Substitutions in a nanobody designed against TrkA

The starting design is a nanobody modelled against the strands and adjoining loops of the potassium transporter protein TrkA from Actinomycetota. Every structure and binding effect here is computed, not measured.

Target sequence: MHIDRTTVPGSGTLHHIVTRGGIRLAVLVGRDGDRQVFVYDDAKDEPATEVLLAPDEADGLAEILHSRPIADRVRTLERRVDALIGERGS

Starting nanobody: EVQLVESGGGLVQPGGSLRLSCAASGFTSDYSIDYWVRQAPGKGLEWVATIISNSGRTYYVDSVKGRFTISRDNAKKSLYLQMNSLRAEDTAVYYCARIPLIMPSSSDGGPGFEYRGQGTLVTVSS

In silico complex, binder last:
């Protein structure tokens, strides 16, 4: 997967994404936490559709898409902290 | 050749109004993220307002909310900034800018490439 990032002053960060399967999309991560997703047509260079996600909607979608849920990542961080503390105690 | 050309600047009294225009030419697509930035004398660039072509969704810096309106006319290839209730601190050179939302690189430079005009001066003085 290839991602290019562009700062949009005051508005957020535009992510331009090409998947390994050649699917093309762009995501504007807004300064207010909104996400705007632009989905491109196969045959065209222009966005075919736009999806607006409020911050909570984006978080919910991210959890669905995430291969390692937040709880798993928190447990991993806890193990790393425990290892650092154990180093001092060993 | 792609160009953005600003116009409509001038001298105005506090409380007055101006409408800035930005003429876009040479772009192969109307799909873009357009915005205005401004630069007060001796200062850096400050973002003012943004419009997204597909949704028409707009964003404003807090200091101009309720006073400024960004808009766009695809038929005229023009971006506008309506400025009402102008204040001395609005004095600046105003620039329009565009980031195209087209996928392949072309004469427009492709997604994420920024184009910016040469600016138009707005002076708010009593």
């Amino acid at each position: 997967m290839h991602i290019d990032r562009t700062t949009v002053p005051g508005s957020g960060t535009l992510h331009h994404i090409v998947t390994r399967g050649g699917i093309r999309l762009a995501v504007l991560v807004g300064r207010d936490g909104d996400r705007q997703v632009f989905v491109y047509d196969d045959a065209k260079d222009e966005p075919a559709t736009e999806v607006l996600l409020a911050p909570d909607e984006a978080d919910g979608l991210a959890e669905i898409l995430h291969s390692r849920p937040i709880a798993d990542r928190v447990r991993t961080l806890e193990r790393r902290v425990d290892a650092l503390i154990g180093e001092r105690g060993s | 050749e792609v160009q953005l050309v600003e116009s409509g600047g001038g001298l105005v009294q506090p409380g007055g109004s101006l409408r800035l225009s930005c003429a876009a030419s040479g772009f192969t697509s109307d799909y873009s993220i357009d915005y205005w930035v401004r630069q007060a004398p001796g200062k850096g660039l400050e973002w003012v307002a943004t419009i997204i072509s597909n949704s028409g969704r707009t964003y404003y810096v807090d200091s101009v909310k309720g006073r400024f309106t960004i808009s766009r006319d695809n038929a005229k290839k023009s971006l506008y900034l309506q400025m009402n209730s102008l204040r001395a601190e609005d004095t600046a050179v105003y620039y329009c800018a565009r980031i195209p939302l087209i996928m392949p690189s072309s004469s427009d430079g492709g997604p994420g490439f920024e184009y910016r005009g040469q600016g138009t001066l707005v002076t708010v003085s009593s």

Numbering runs sequentially along each chain, not by an antibody scheme, and residues belong to the binder unless marked as the target's. In CDR1, Tyr31 rests on target Glu46 and Pro47. In CDR2, Ile52 meets target Phe38, while CDR3 reaches across target Val8, Leu14, His16 and Asp45. Framework Trp47 covers target Pro9 and Gly10. This design is the first running best, and each candidate is made from the running best and compared with it.

Candidate 1 combines Y35D, S55N and M103D. Tyr35 touches target Pro9, Ser55 hydrogen-bonds to target Glu50, and Met103 lies against target His16. Is binding increased, decreased or unchanged?

Result: Predicted binding is decreased. No reliable pose emerges. Placing carboxylates at packing sites may be costly, but the substitutions cannot be judged separately.

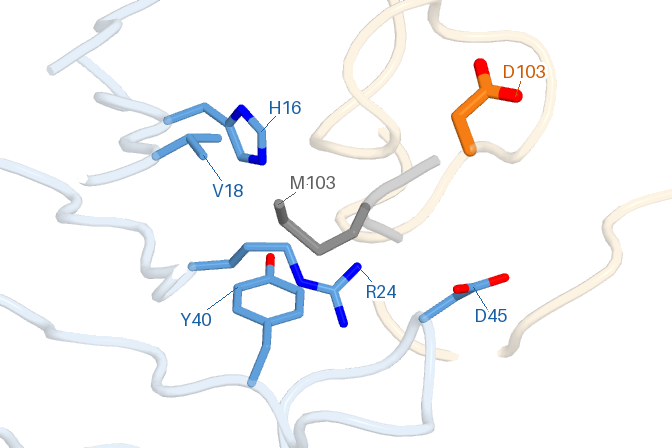
M103D is laid onto the earlier pose, with the old side chain gray, the new one orange, and target His16, Val18, Arg24, Tyr40 and Asp45 blue. Here and below, any dashes link polar atoms that lie close in one sampled model; some don't hold up in repeat predictions, and the text doesn't count them.

Candidate 2 carries M103F alone, replacing the methionine on target His16. How does binding shift, if at all?

Result: It is predicted to shift upward, and this becomes the running best. Phe103 packs against target His16, Val18, Arg24 and Tyr40, and its backbone hydrogen-bonds to that of target Asp45. The ring probably fills this patch more fully than methionine. Elsewhere, Arg57 gains a salt bridge to target Asp32.

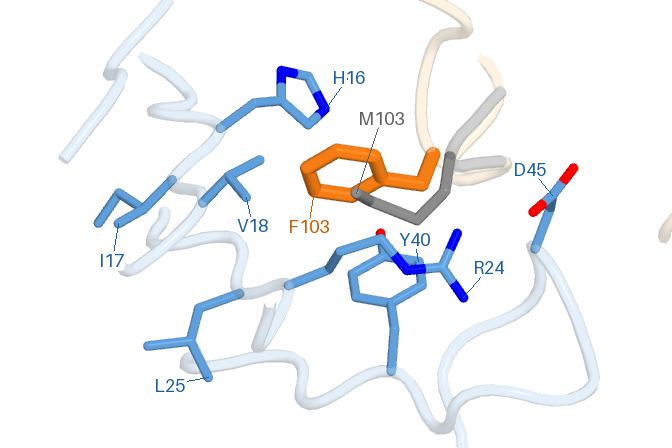
M103F is shown among target His16, Val18, Arg24, Tyr40 and Asp45.

Candidate 3 combines S29P, Y59N and L101Y. Ser29 hydrogen-bonds to target Glu46, Tyr59 to target Asp34 and Gln36, and Leu101 sits on target Leu14 and Phe38. Do these substitutions weaken binding?

Result: Yes, predicted binding falls sharply. The model cannot place the binder with confidence. Lost hydrogen bonds or crowding at position 101 could each contribute.

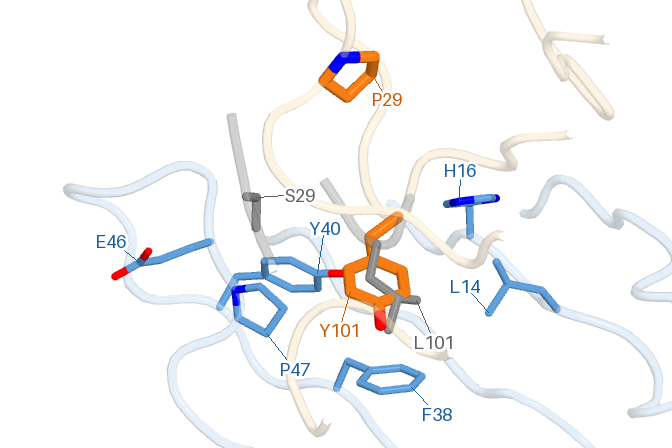
L101Y and S29P appear with target Leu14, Phe38, Tyr40 and Glu46.

Candidate 4 combines D30N, N54S and F103M. Asp30 has no stable contact, Asn54 hydrogen-bonds to target Glu50, and Phe103 covers the patch around target His16. Could this set boost affinity?

Result: No, it is expected to reduce it. The pose shifts. Ser54 keeps the hydrogen bond, while Met103 touches target Asp4 and His16 but leaves target Val18 and Tyr40. That fits a preference for the ring, although this candidate does not isolate it.

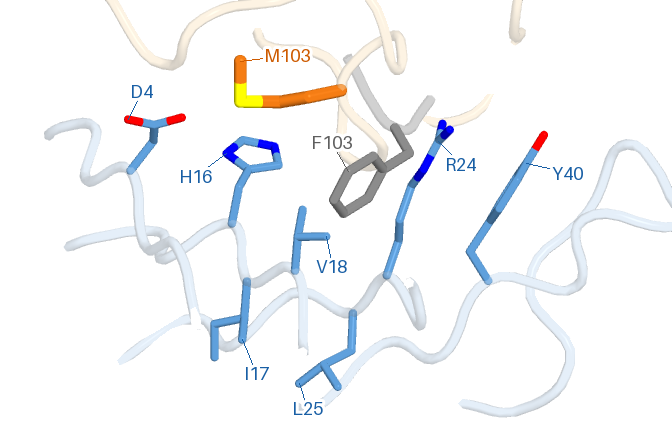
F103M is shown with target Asp4, His16, Val18, Arg24 and Tyr40.

Candidate 5 carries N54F, replacing the asparagine that hydrogen-bonds to target Glu50. With it present, would the nanobody be a poorer binder?

Result: No, it is predicted to be about as good, and the running best stays. Phe54 spreads over target Phe38 and Pro47 through Glu50. This packing may be offset by the loss of the hydrogen bond and of Arg57's salt bridge to target Asp32.

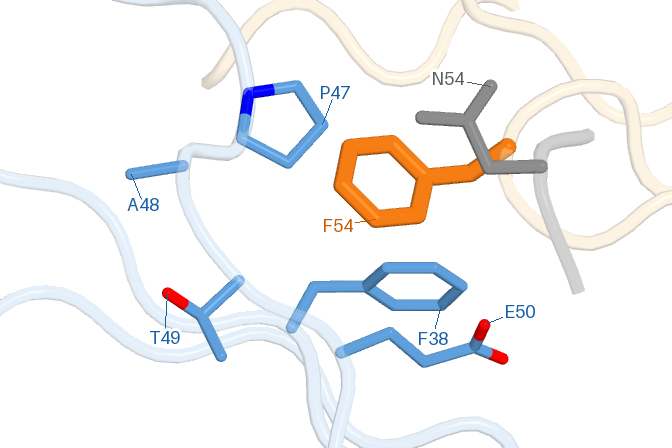
N54F appears beside target Phe38, Pro47, Ala48, Thr49 and Glu50.

Candidate 6 carries I52Y. Ile52 nestles against target Leu28 and Phe38. Would this substitution be worth keeping?

Result: No, predicted binding declines. Tyr52 touches target Leu28 and Gln36 but not Phe38, and Arg57 loses contacts with target Asp32 and Gln36. The larger, more polar side chain seems to fit this hydrophobic spot poorly.

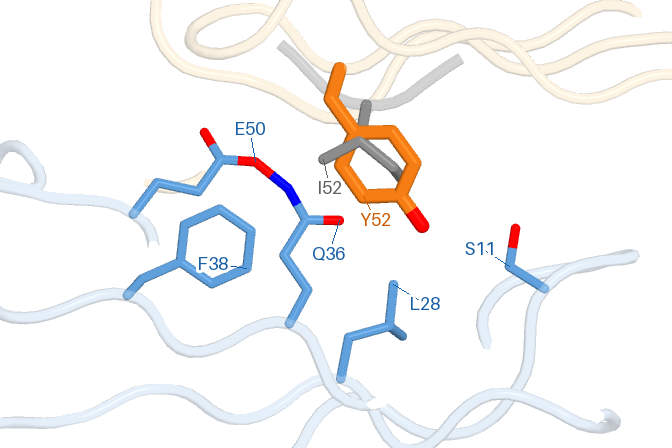
I52Y is shown with target Leu28, Gln36 and Phe38.

Candidate 7 carries I52L, exchanging the same isoleucine on target Leu28 and Phe38 for its isomer. Does binding increase, decrease or hold?

Result: Computed binding decreases. Leu52 keeps only target Leu28. Since leucine and tyrosine both lose target Phe38, isoleucine's beta-branched shape probably matters as well as its hydrophobicity.

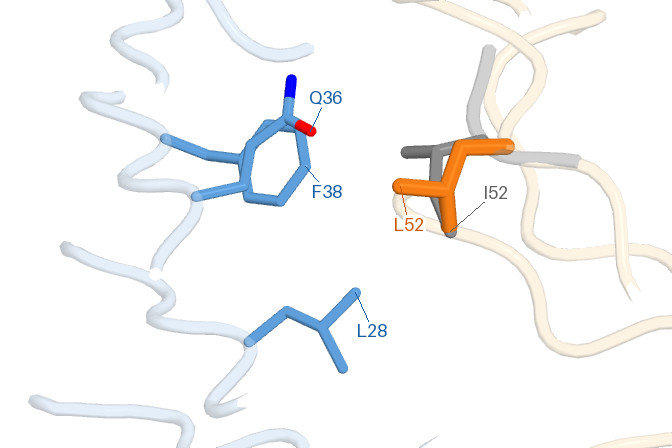
I52L appears with target Leu28, Gln36 and Phe38.

Candidate 8 carries F103E, replacing the ring on target His16, Val18, Arg24 and Tyr40. Which way does binding move, if at all?

Result: Steeply downward in the prediction, with no dependable pose. Despite the nearby positive charge of target Arg24, glutamate probably cannot replace the ring's packing, and target Asp45 may repel it.

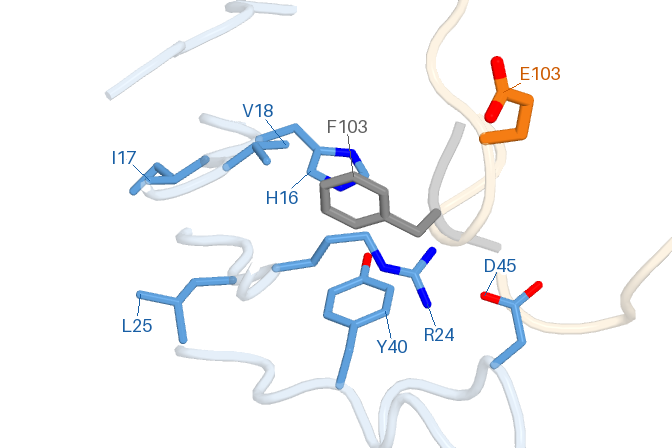
F103E is shown among target His16, Val18, Arg24, Tyr40 and Asp45.

Candidate 9 carries G112Q in CDR3, where Gly112 only grazes target Thr6. Does it weaken binding?

Result: No, predicted binding looks unaffected, and the substitution is not carried forward. Gln112 reaches target His16, but that contact apparently brings little net benefit.

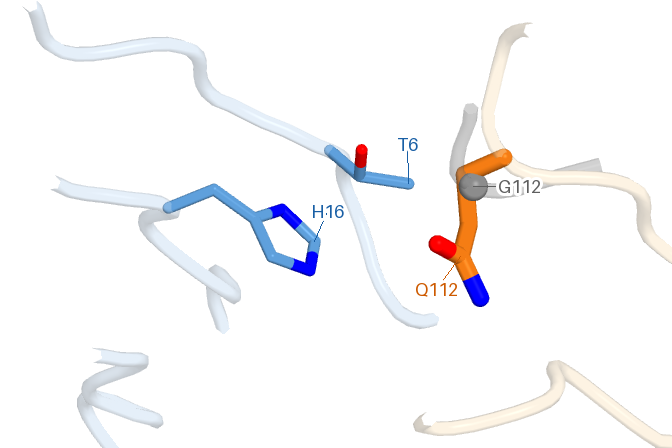
G112Q appears with target Thr6 and His16.

Candidate 10 combines Y31K, I52E and L101V. Tyr31 rests on target Glu46 and Pro47, Ile52 on target Leu28 and Phe38, and Leu101 on target Leu14 and Phe38. Could these substitutions strengthen binding?

Result: No, they are predicted to reduce it. Lys31 gains a salt bridge to target Glu50, and Glu52 hydrogen-bonds to target Ser11 and Gln36. However, position 52 gives up its hydrophobic contacts, and Val101 falls short of target Leu14. The new polar contacts may not repay the lost packing.

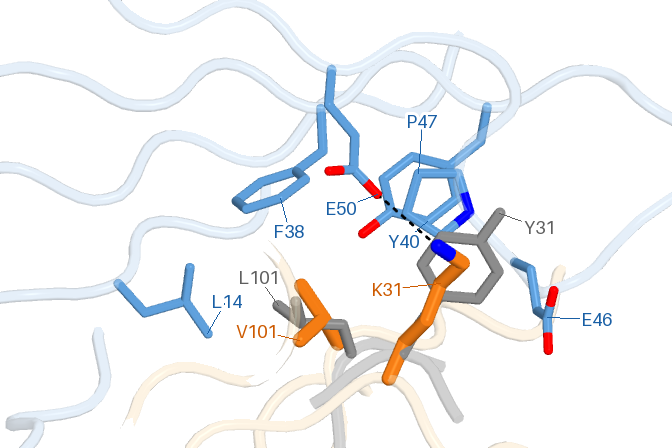
L101V and Y31K are shown with target Leu14, Phe38, Glu46, Pro47 and Glu50.

Candidate 11 combines N54F, I102T and G110P. Asn54 hydrogen-bonds to target Glu50, Ile102 touches target Asp45 and Glu46, and Gly110 has no lasting contact. With these present, would binding be poorer?

Result: No, it is predicted to be better, and this becomes the running best. Phe54 lies on target Phe38, Pro47, Thr49 and Glu50, Thr102 stays against target Asp45, and Pro110 has no steady partner. Because N54F alone is neutral, the gain seems to need at least one of the others. Threonine may suit the acidic surroundings, and proline may stiffen CDR3.

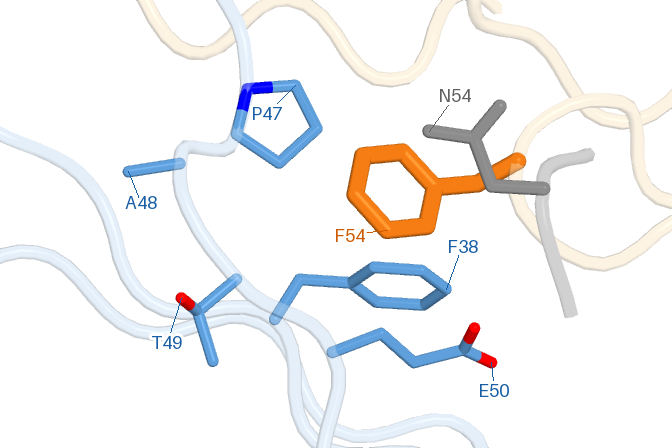
N54F appears with target Phe38 and Pro47 through Glu50.

Candidate 12 combines P104D, D108G and E114T in CDR3. Pro104 leans on target Asp45, while Asp108 and Glu114 make no stable contact. Are these worth adopting?

Result: Yes, predicted binding improves, giving a new running best. Asp104 hydrogen-bonds through its backbone to target Asp45, though this puts like charges close together. Gly108 stays free, Thr114 brushes target Thr6, and Ile52 touches target Phe38, a contact missing in candidate 11. The contacts do not clearly explain the gain.

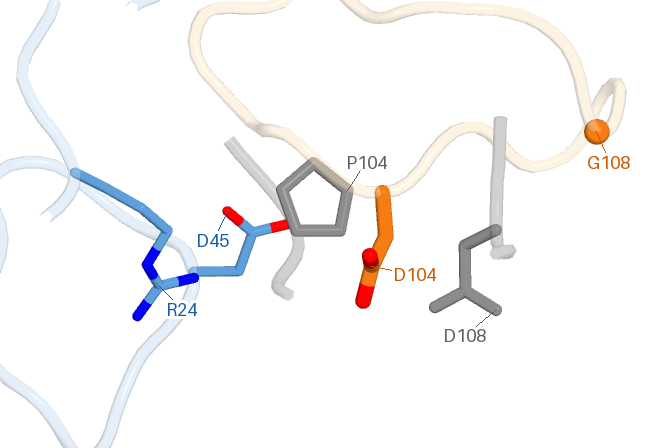
P104D and D108G are shown with target Arg24 and Asp45.

Candidate 13 carries P111H. In CDR3, Pro111 sits against target Asp4 and His16. Is binding increased, decreased or unchanged?

Result: Modelled binding is decreased. His111 holds neither contact. Proline's compact, rigid ring probably supplies both packing and a suitable loop shape.

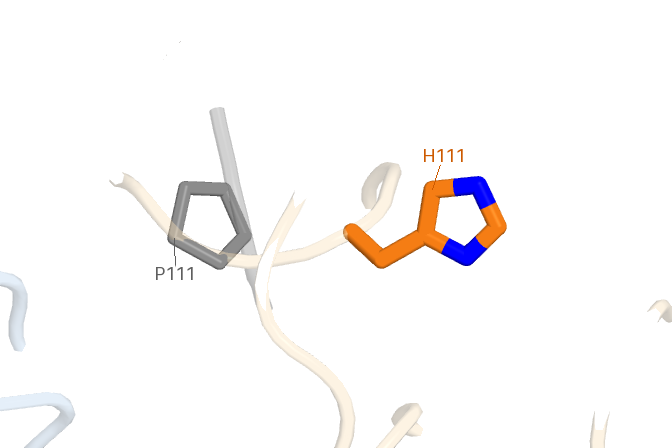
P111H is shown with the old binder laid onto the new pose and no target residue near enough to draw.

Candidate 14 combines T50R, I52M and I99N. Thr50 hydrogen-bonds to target Ser11, Ile52 meets target Phe38, and Ile99 covers target Thr6 and Val8. How does binding shift, if at all?

Result: It is predicted to shift far downward, and no trustworthy pose is found. Arginine may be too bulky and asparagine too polar for their sites, but no single cause can be assigned.

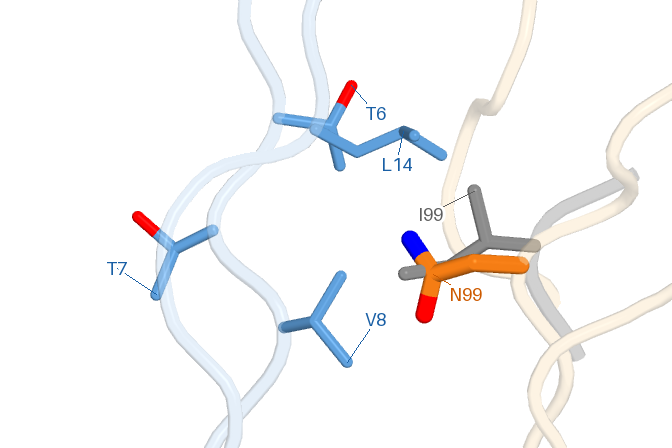
I99N appears with target Thr6, Thr7, Val8 and Leu14.

Candidate 15 combines Y31D, I33L and T50A. Tyr31 touches target Glu46 and Pro47, Ile33 touches target Val8, Leu14 and Leu28, and Thr50 hydrogen-bonds to target Ser11. Does this set weaken binding?

Result: Yes, greatly, according to the prediction, and the binder's placement is uncertain. Possible causes include repulsion between Asp31 and target Glu46, altered branching at position 33 and removal of the Thr50 hydroxyl.

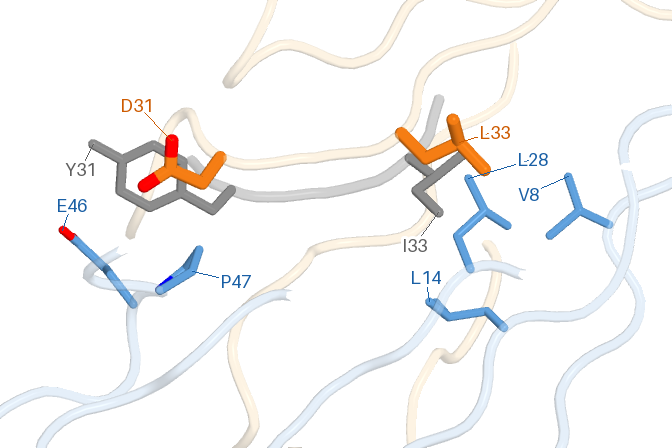
I33L and Y31D are shown with target Val8, Leu14, Leu28, Glu46 and Pro47.

Candidate 16 combines T102I, D104P and P110G, each restoring a starting residue. The backbones of Thr102 and Asp104 hydrogen-bond to target His16 and Asp45 respectively, and Pro110 skims target Asp4. Could the reversal boost affinity?

Result: No, predicted affinity drops sharply. Ile102 touches target Asp45 and Glu46, Pro104 touches target His16, and Gly110 has no stable contact. Those backbone hydrogen bonds disappear, as does one from Pro100 to target His16. The replaced residues may jointly shape CDR3 so that its backbone meets the target.

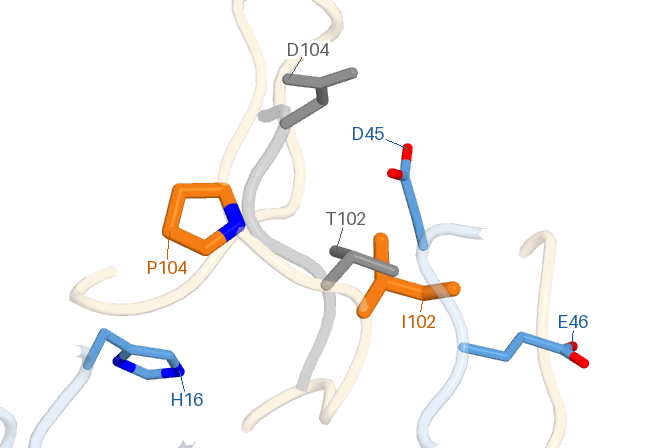
T102I and D104P appear with target His16, Asp45 and Glu46.

Candidate 17 combines I99F, L101I and F103Q. Ile99 covers target Thr6 and Val8, Leu101 covers target Leu14, Phe38 and Pro47, and Phe103 fills the patch around target His16 and Tyr40. Would these make a poorer binder?

Result: Yes, a far poorer one in the prediction, with no credible pose. Losing the Phe103 ring is a plausible cause, although changes of shape at positions 99 and 101 may add to it.

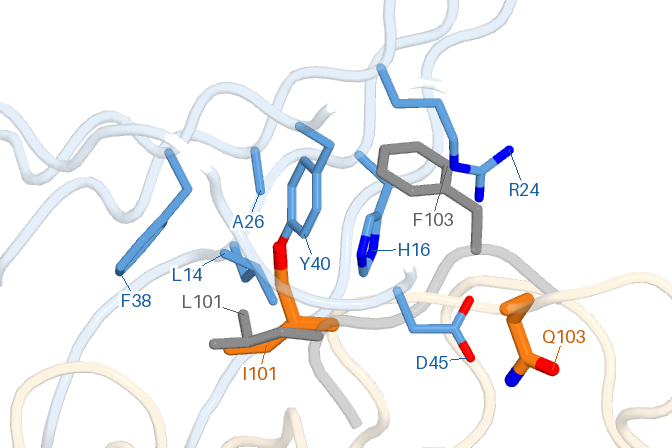
F103Q and L101I are shown with target Leu14, His16, Arg24, Phe38 and Tyr40.

Candidate 18 combines Y35H, I99W and G112Y. Tyr35 touches target Pro9, Ile99 touches target Thr6 and Val8, and the Gly112 backbone hydrogen-bonds to target Thr6. Would these be worth keeping?

Result: No, predicted binding declines steeply. The pose is too uncertain to read, but large rings at positions 99 and 112 may crowd the strand around target Thr6.

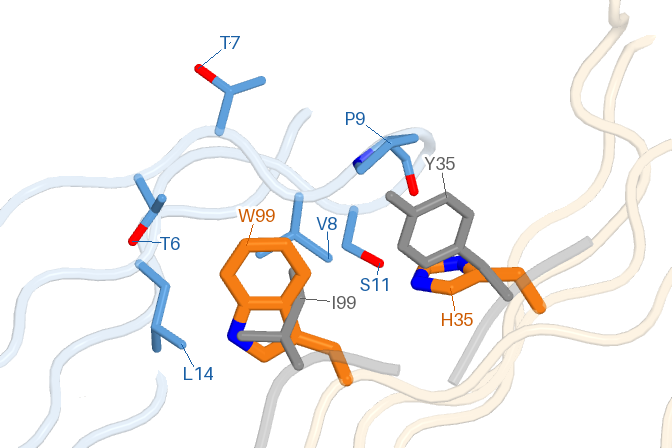
I99W and Y35H appear with target Thr6, Val8, Pro9 and Leu14.

The overall best is candidate 12, which carries N54F, I102T, M103F, P104D, D108G, G110P and E114T. It is predicted to bind far better than the starting design, and its interface is modelled with moderate confidence.

Final nanobody: EVQLVESGGGLVQPGGSLRLSCAASGFTSDYSIDYWVRQAPGKGLEWVATIISFSGRTYYVDSVKGRFTISRDNAKKSLYLQMNSLRAEDTAVYYCARIPLTFDSSSGGPPGFTYRGQGTLVTVSS

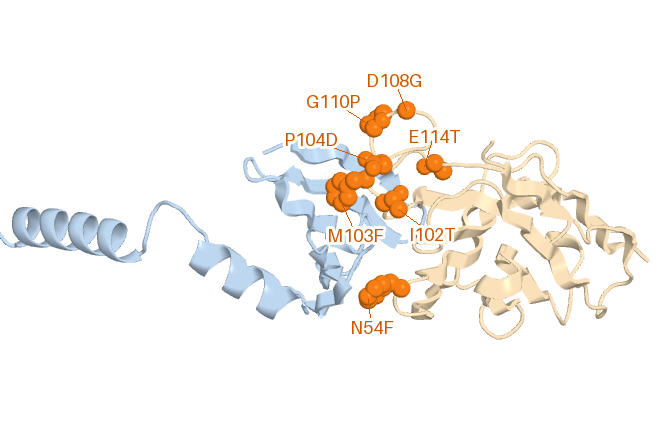
The whole final complex shows the target in pale blue, the binder in pale orange, and side chains that differ from the start as orange spheres.

Against this target, the predictions favor closely fitted hydrophobic side chains on the strands. The clearest evidence supports an aromatic Phe103 over target His16, Val18, Arg24 and Tyr40, a beta-branched Ile52 beside target Phe38, and a compact Pro111 against target Asp4 and His16. Aliphatic Ile33, Ile99 and Leu101 and aromatic Tyr31 and Tyr35 extend the packing, though they are changed only in combinations.

Around that core, the predictions favor Thr102, Asp104 and Pro110 as a group, probably for CDR3 shape and backbone hydrogen bonding. Small, polar Thr50 pairs with target Ser11, and position 54 accepts either asparagine or phenylalanine. The predictions argue against putting charged or polar residues in the hydrophobic core, especially an acid at position 103, and, less certainly, against bulky rings at positions 99 and 101.